Substitutions in a minibinder against a Flavobacteriales YceI-like protein

The starting design is a helical minibinder of 64 residues that rests its first and third helices and its C-terminal tail against the target, a lipid/polyisoprenoid-binding YceI-like domain-containing protein from Flavobacteriales. All structures and binding outcomes described here come from computation, and none is measured.

Target sequence: MKKILSITLLSFMLTLTGAFAQNAETKVIKDSSINWTATKVTGKHSGNINLQEGHLIMDGAELVGGSITIDMTSIIVLDLKGDSKASLEGHLKSDDFFGVANHPTANLVISSAKRNGGLYTVTGTITIKGVSEPITFDLGIKEQIATASLTINRTLFGIRYGSGSFFDNLGDKAISDDFEINAKLVM

Starting design: QAFSEEKLKEMYRQSAGTLRRQGASEEALERMERLYQEALRSPEAQQEKIREMLELLDQVPDYF

Co-folded model of the target and the binder:
């Protein structure tokens, strides 16, 4: 009885996965450019971060899913040089910010997408510093290139360093709670 | 409004971390800790001590 039930359940699950696989194609991301921008009262910093791996799931011309994994150890500051660059990169990797030693990856799982004119409105779950939050953003796909601009509130992920929403006396030392990501993904 | 002890402790840890990361002297680190302890003991002096903690940070580069 227990073996028969296990075989039946396995067959049911294989049937479901087989049916879905027939209608979807996995588009592996072969190259990427991911720029970040963070703002404080007195200026901005920007840089890049690398994709570890990722794919989009396409059903014909329609985006239906995907997964993006970011290598958090790859954070690079581009608007500074020398000791200043190294200092900021180290701080961004520290427990005050992304806690990269304990959280070496960030991840986005796309749960749905709806075509909206020339773009997709994408809904998914983003995980940063071990905290998962829902996210909605627009994604363009043209000629095997996917592009997106995201605004992320770092305080949702417990990143409170220099946050004016948590410390109301910071003056010009405040760092914006929002940071911006501009991504180009080549499939 | 006065910071809770938890929030004040978090501000101190961030500020002292910035001084250490930027290579501040032992004297600056000791002064930062002293300002924090004074703010803990005296809620009415807290805003003044927080302002002094922030002024101490002006003496080192802060790129975040």
């Amino acid at each position: 009885m227990k073996k028969i039930l296990s075989i039946t359940l396995l067959s049911f699950m294989l049937t479901l996965t087989g049916a879905f696989a027939q209608n979807a194609e996995t588009k592996v991301i072969k190259d990427s450019s991911i720029n970040w921008t963070a703002t404080k009262v007195t200026g901005k910093h920007s840089g890049n971060i690398n994709l570890q791996e990722g794919h989009l799931i396409m059903d014909g011309a329609e985006l239906v899913g995907g997964s993006i994994t970011i290598d958090m150890t790859s954070i690079i500051v581009l608007d500074l040089k020398g000791d200043s660059k190294a200092s900021l990169e180290g701080h961004l990797k520290s427990d005050d910010f992304f806690g990269v030693a304990n959280h070496p990856t960030a991840n986005l799982v796309i749960s749905s997408a709806k075509r909206n004119g020339g773009l997709y409105t994408v809904t998914g779950t983003i995980t940063i510093k071990g905290v998962s939050e829902p996210i909605t953003f627009d994604l363009g796909i043209k000629e095997q290139i996917a592009t997106a601009s995201l605004t992320i509130n770092r305080t949702l992920f417990g990143i409170r360093y220099g946050s004016g929403s948590f410390f109301d006396n910071l003056g010009d030392k405040a760092i914006s709670d929002d940071f911006e990501i501009n991504a180009k993904l080549v499939m | 409004q006065a910071f809770s002890e938890e929030k004040l402790k978090e501000m101190y840890r961030q500020s002292a971390g910035t001084l250490r990361r930027q290579g501040a002297s032992e004297e600056a680190l000791e002064r930062m800790e002293r300002l924090y302890q004074e703010a803990l003991r005296s809620p009415e002096a807290q805003q003044e001590k927080i302002r002094e903690m922030l002024e101490l940070l002006d003496q080192v580069p802060d790129y975040f």

Binder Phe3, Lys7, Glu10, Met11 and Gln14 gather around Phe167, in a target loop. Further along helix 1, Thr18, Arg21 and Gln22 form hydrogen bonds with target Tyr161, His91 and Ser87, respectively. On helix 3, Leu54 lies against target Leu170 and Lys173, and Asp58 forms a salt bridge with that lysine. The binder's last residue, Phe64, sits among target Ala38, Lys40, His45, Leu88, Phe97 and Ile175. Each round modifies the best design so far and is compared with it.

Round 1. Where L54K+F64Y is introduced, predicted affinity falls sharply. The variant has no reliable modelled placement, so only the original contacts can be described. Lysine at binder position 54 would replace a nonpolar contact with target Leu170 and bring a positive charge near Lys173. Tyrosine at position 64 would add a hydroxyl to a largely nonpolar pocket. Either could be costly, and the starting design is retained.

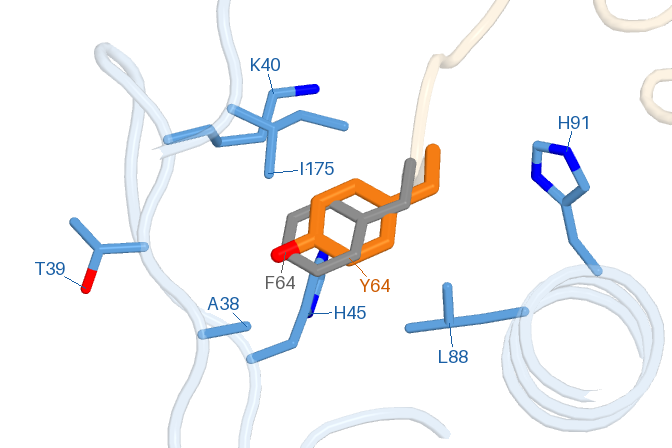
F64Y is shown with target Ala38, Lys40, His45, Leu88 and Ile175, with the old side chain in gray, the new one in orange and target residues in blue. In every panel, a dashed line is a polar contact in that particular model; a bond that most other predictions lack is treated as absent in the text.

Round 2. The M11F+Q14N variant is predicted to associate with the target more readily than the best design so far. Both positions lie on helix 1. Met11 touches only target Phe167, whereas Phe11 also reaches Leu170, plausibly because a broad ring covers this hydrophobic patch more fully. The shorter Asn14 stays against target Tyr161 but gives up the glutamine's contact with Phe167 and its hydrogen bond to the Gly162 backbone. Elsewhere, binder Glu10 gains a salt bridge with target Arg160, and Phe64 reaches target Leu92. Neither substitution can be credited separately, and both are carried forward.

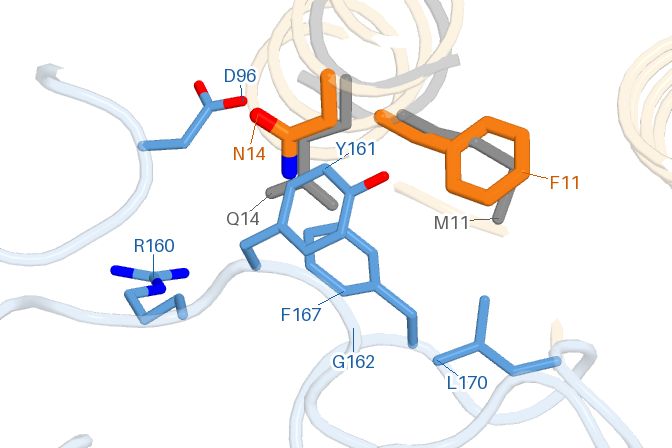
M11F and Q14N are shown with target Arg160, Tyr161, Gly162, Phe167 and Leu170.

Round 3. With Q1F+R21F, the predicted interaction is severely undermined. Binder Gln1, at the N-terminus, only grazes target Asp168. Arg21 on helix 1 is more involved, lying against target His91, hydrogen bonding to it and forming a salt bridge with Asp96. Phenylalanine can supply neither polar interaction, which makes position 21 the likelier cause, although the variant's position on the target is too uncertain to confirm this. The pair is discarded.

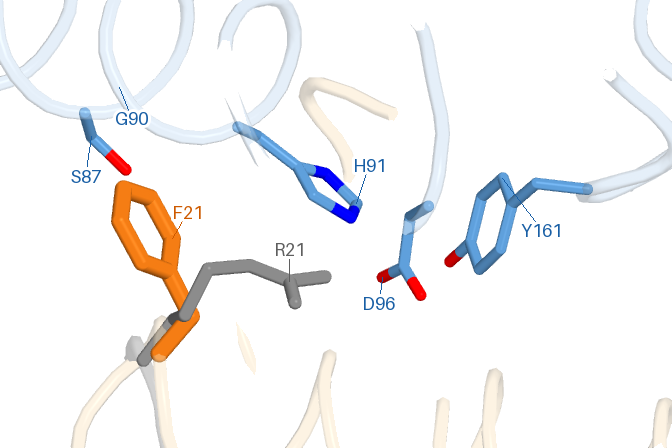
R21F is shown with target Ser87, His91, Asp96 and Tyr161.

Round 4. The E10D variant is likely to bind far less avidly than the best design so far. Glu10 on binder helix 1 rests against target Phe167 and pairs with Arg160, whereas the aspartate variant yields no dependable bound structure. Aspartate keeps the charge but is shorter by one methylene group and less favorable in a helix. This single substitution suggests that the position needs reach or helical stability, since charge alone does not suffice. Glu10 stays.

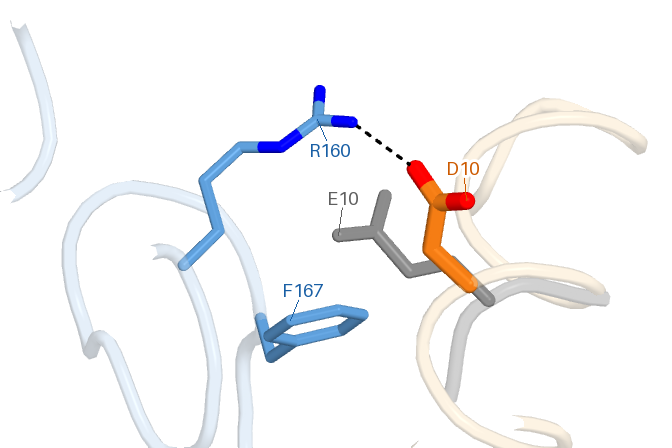
E10D is shown with target Arg160 and Phe167.

Round 5. When F3M+R13K is made, the binder's predicted affinity climbs. Met3, in the N-terminal loop, lies against target Phe167 as the phenylalanine does, so this contact does not appear to require a ring. Position 13 on helix 1 has no persistent target contact as either arginine or lysine. The contacts therefore do not explain the gain or show which substitution provides it. Both enter the best design so far.

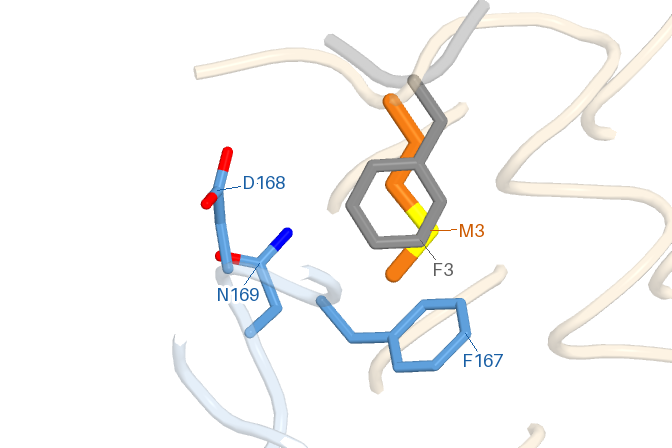
F3M is shown with target Phe167, Asp168 and Asn169.

Round 6. The N14M variant is expected to associate much less readily than the best design so far. Binder Asn14 touches target Tyr161, while methionine extends to Arg160 and Phe167 as well. The added contacts thus bring no predicted benefit. One possibility is that a long, nonpolar side chain intrudes where binder Glu10 meets those same target residues. Asn14 is kept.

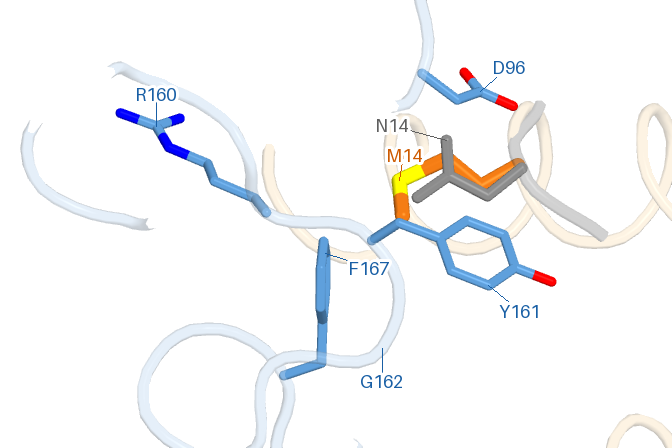
N14M is shown with target Arg160, Tyr161 and Phe167.

Round 7. Due to D62G, the modelled interaction is greatly reinforced. Asp62, in the binder's tail, forms a salt bridge with target Lys40 and a hydrogen bond with His45. Glycine gives up both and only brushes Ser84, Ser87 and Leu88 on a target helix. Binder Phe64 shifts, losing target Phe97 and its backbone hydrogen bond to His91, and now has contact with Thr39 and a backbone hydrogen bond to Lys40. Binder Met3, Thr18 and Arg21 gain contact with target Asp168, His91 and Ser94, respectively, although Arg21 loses its hydrogen bond to His91. Glycine permits backbone conformations that other residues resist, and a better seating of the tail may outweigh the lost polar bonds. The substitution is carried forward.

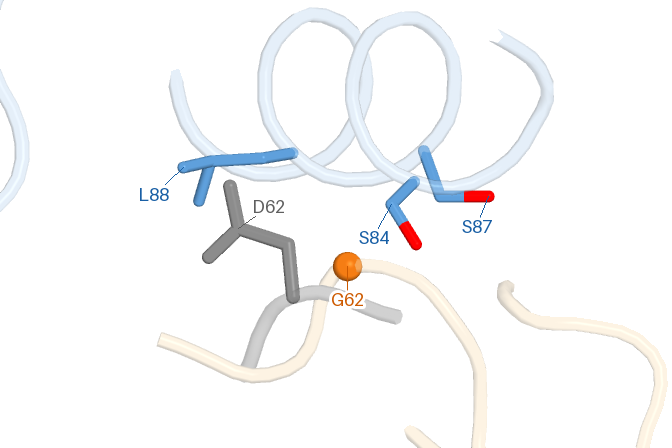
D62G is shown with target Ser84, Ser87 and Leu88, with the earlier binder superimposed on the new pose.

Round 8. The R21Y+F64P variant probably binds far less avidly than the best design so far, according to the prediction. No trustworthy placement emerges for it. Tyrosine replaces the flexible, charged binder residue that lies along target His91 and Ser94. Proline removes the ring that occupies the pocket by target Leu88 and Ile175, and it also constrains the tail and lacks a backbone NH. Either change could account for the result, and neither is kept.

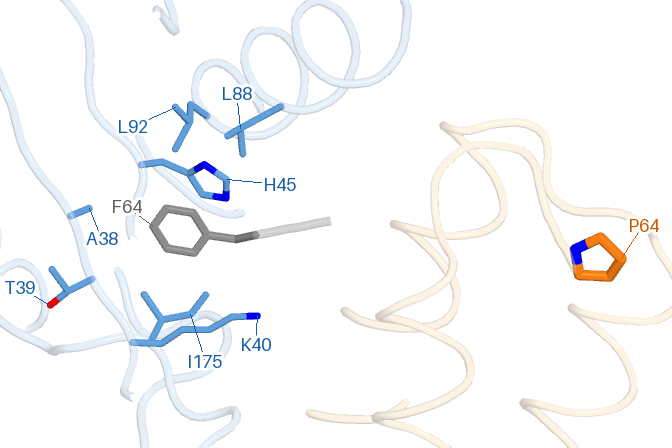
F64P is shown with target Ala38, Thr39, Lys40, His45, Leu88 and Ile175, with the variant superimposed on the earlier design's pose.

Round 9. Where F64Y is made alone, computed affinity drops steeply. Binder Tyr64 keeps the backbone hydrogen bond to target Lys40 and the contact with Ile175, but no longer lies against Ala38, Thr39, His45 or Leu88. Binder Thr18 also loses contact with target His91, while Gln22 gains a hydrogen bond to Ser87. The residues differ only by a hydroxyl, so the pocket appears to tolerate the added polarity or length poorly. Phe64 remains.

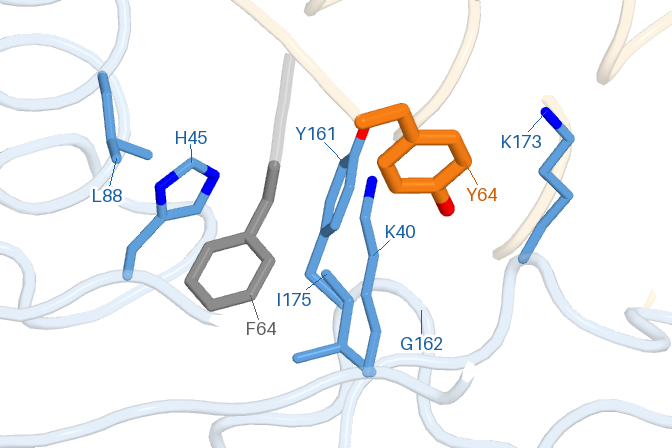
F64Y is shown with target Lys40, His45, Leu88 and Ile175.

Round 10. The E10N+G62Q variant is modelled as associating far less readily than the best design so far. Its bound arrangement is unresolved. Asparagine at binder position 10 lacks both the length and the charge with which glutamate meets target Arg160. Glutamine at position 62 restores a side chain near the target helix and would restrict the tail. Both explanations agree with rounds 4 and 7, but their shares cannot be separated. The pair is dropped.

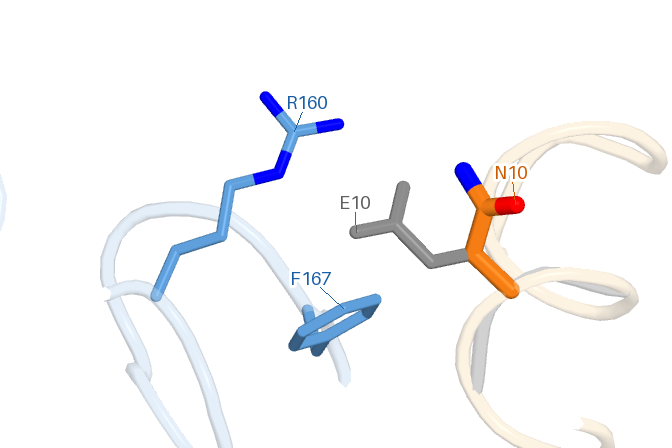
E10N is shown with target Arg160 and Phe167, with the variant superimposed on the earlier design's pose.

Round 11. Owing to N14F+T18F, the predicted interaction is much weakened. On helix 1, Phe14 adds target Asp96 and Phe167 to the existing contact with Tyr161. Phe18 still touches target His91 but cannot make the threonine's hydrogen bond to Tyr161. Binder Arg21 loses contact with His91, and Pro61 with target Asp83. New hydrogen bonds, from binder Gln22 and the Pro61 backbone to target Ser87 and from binder Tyr63 to Tyr161, evidently do not compensate. Rings on successive helical turns may be too bulky for this partly polar surface, and neither is adopted.

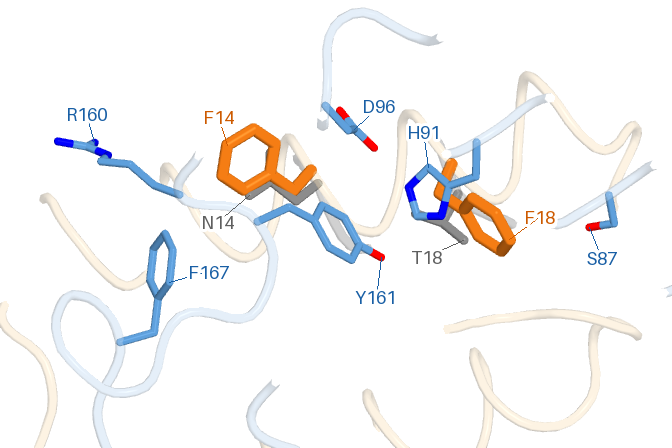
N14F and T18F are shown with target His91, Asp96, Tyr161 and Phe167.

Round 12. The E10Q+F64Q variant is expected to bind much less avidly than the best design so far. It cannot be positioned on the target with any certainty. Gln10 has the length of glutamate but cannot form a salt bridge with target Arg160, and Gln64 offers a polar amide to a pocket that otherwise holds a hydrophobic ring. The loss may arise at either binder position, and both revert.

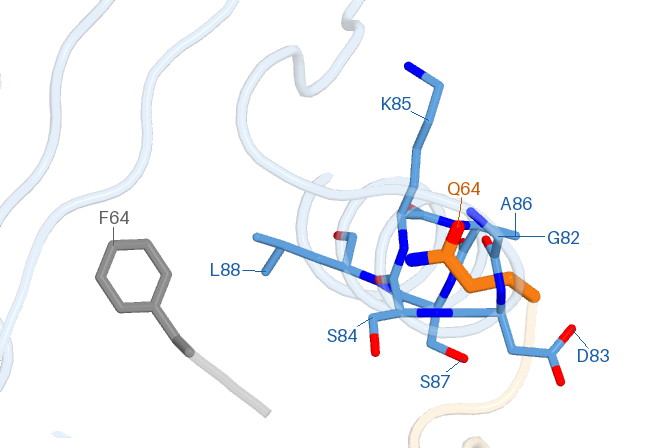
F64Q is shown with target Asp83, Ser84, Ser87 and Leu88, with the variant superimposed on the earlier design's pose.

Round 13. With Q22Y+F64Y in place, predicted affinity declines substantially. Tyr22 on helix 1 keeps the glutamine's contact with target Ser87, adds a hydrogen bond to its backbone and reaches His91. Binder Tyr64 retains most pocket contacts here, though not those with the Thr39 and Lys40 residues apart from the backbone hydrogen bond to the latter. Binder Tyr63 gains a hydrogen bond to target Tyr161, and Thr18 again loses His91. The contacts do not readily explain so large a decline, but F64Y is unfavorable alone in round 9, and Tyr22 does not rescue it. Neither is retained.

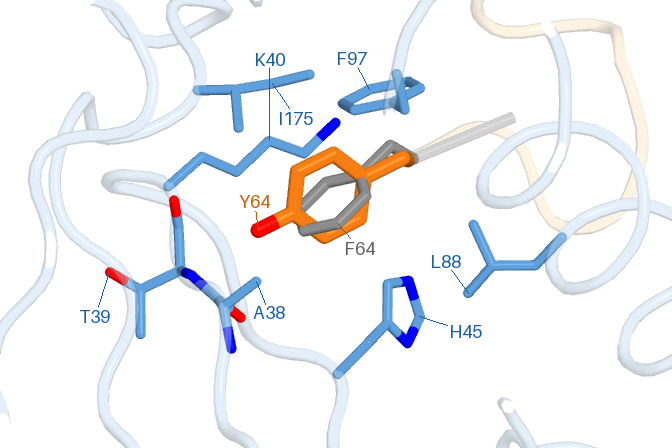
F64Y is shown with target Ala38, Thr39, Lys40, His45, Leu88 and Ile175.

Round 14. The R21F+I50V variant is computed to associate much less readily than the best design so far. The modelling gives no credible complex. Phenylalanine removes the polar, charged side chain beside target His91 and Ser94, while valine shortens the helix 3 residue that touches target Asn169. As in rounds 3 and 8, a ring at binder position 21 accompanies a large predicted loss, but always alongside another substitution. Arg21 and Ile50 are kept.

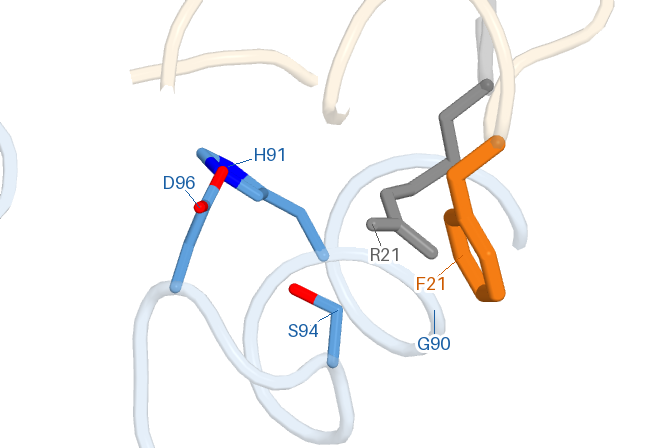
R21F is shown with target Gly90, His91, Ser94 and Asp96.

Round 15. As a result of T18L+Q22Y, the modelled interaction is heavily undermined. Binder Leu18 maintains contact with target His91 but has no hydroxyl to bond with Tyr161. Tyr22 again lies against target Ser87 and hydrogen bonds to its backbone, while binder Arg21 loses contact with Ser94. The missing bond to Tyr161, shared with round 11, is a plausible cause, although Tyr22 may also contribute. The pair is set aside.

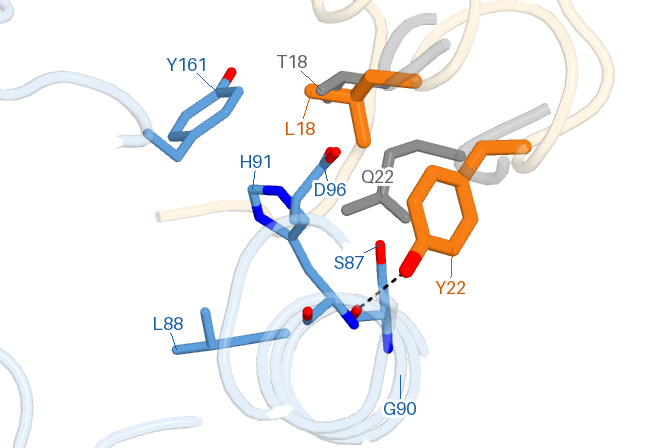
T18L and Q22Y are shown with target Ser87, His91 and Tyr161.

Round 16. The Q1D+L54Y variant is predicted to bind far less avidly than the best design so far. Where it would sit remains unclear. Binder Gln1 hydrogen bonds to target Asn169 through its backbone, which aspartate could also do, but the new charge might be repelled by target Asp168. Tyrosine at position 54 is larger and more polar than the leucine that fits against target Leu170 and Lys173. The cause is not isolated, and neither substitution is kept.

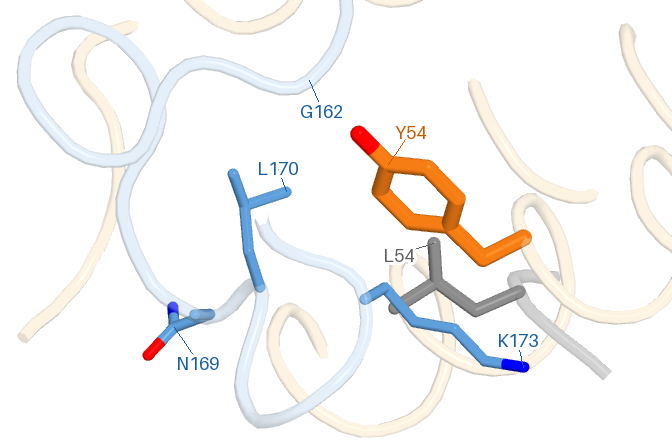
L54Y is shown with target Gly162, Asn169, Leu170 and Lys173.

The best design overall is that of round 7, which carries F3M+M11F+R13K+Q14N+D62G. Its predicted binding is far better than that of the starting design, and its interface is modelled with confidence.

Final design: QAMSEEKLKEFYKNSAGTLRRQGASEEALERMERLYQEALRSPEAQQEKIREMLELLDQVPGYF

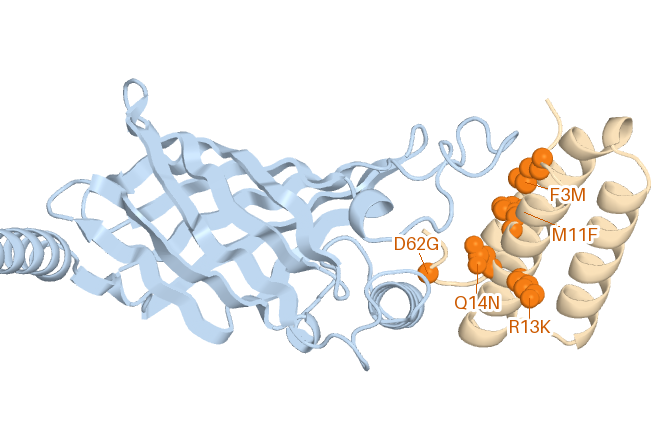
The whole final complex is shown with the target in pale blue, the binder in pale orange and the side chains that differ from the start as orange spheres.

For this target, the predictions favor a binder that covers the Phe167 and Leu170 patch with hydrophobic side chains, here Met3, Phe11 and Leu54. Around this patch, they favor a full-length glutamate at binder position 10 for target Arg160, and the final design also keeps Lys7 bonded to the Phe166 backbone and Asp58 paired with Lys173. Along target Tyr161 and His91, they favor compact polar residues at positions 14 and 18 and arginine at 21, although the evidence for 18 and 21 comes only from paired substitutions. In the tail, they favor glycine at 62 and phenylalanine at 64, in the pocket lined by target Ala38, His45, Leu88 and Ile175.

The predictions most clearly disfavor shortening Glu10, placing methionine at position 14 and adding a hydroxyl to Phe64. With less certainty, they argue against rings at 14, 18, 21 and 22 and against lysine or tyrosine at 54. Additional contacts alone are a poor guide here, since the single substitution with a large predicted gain removes a salt bridge.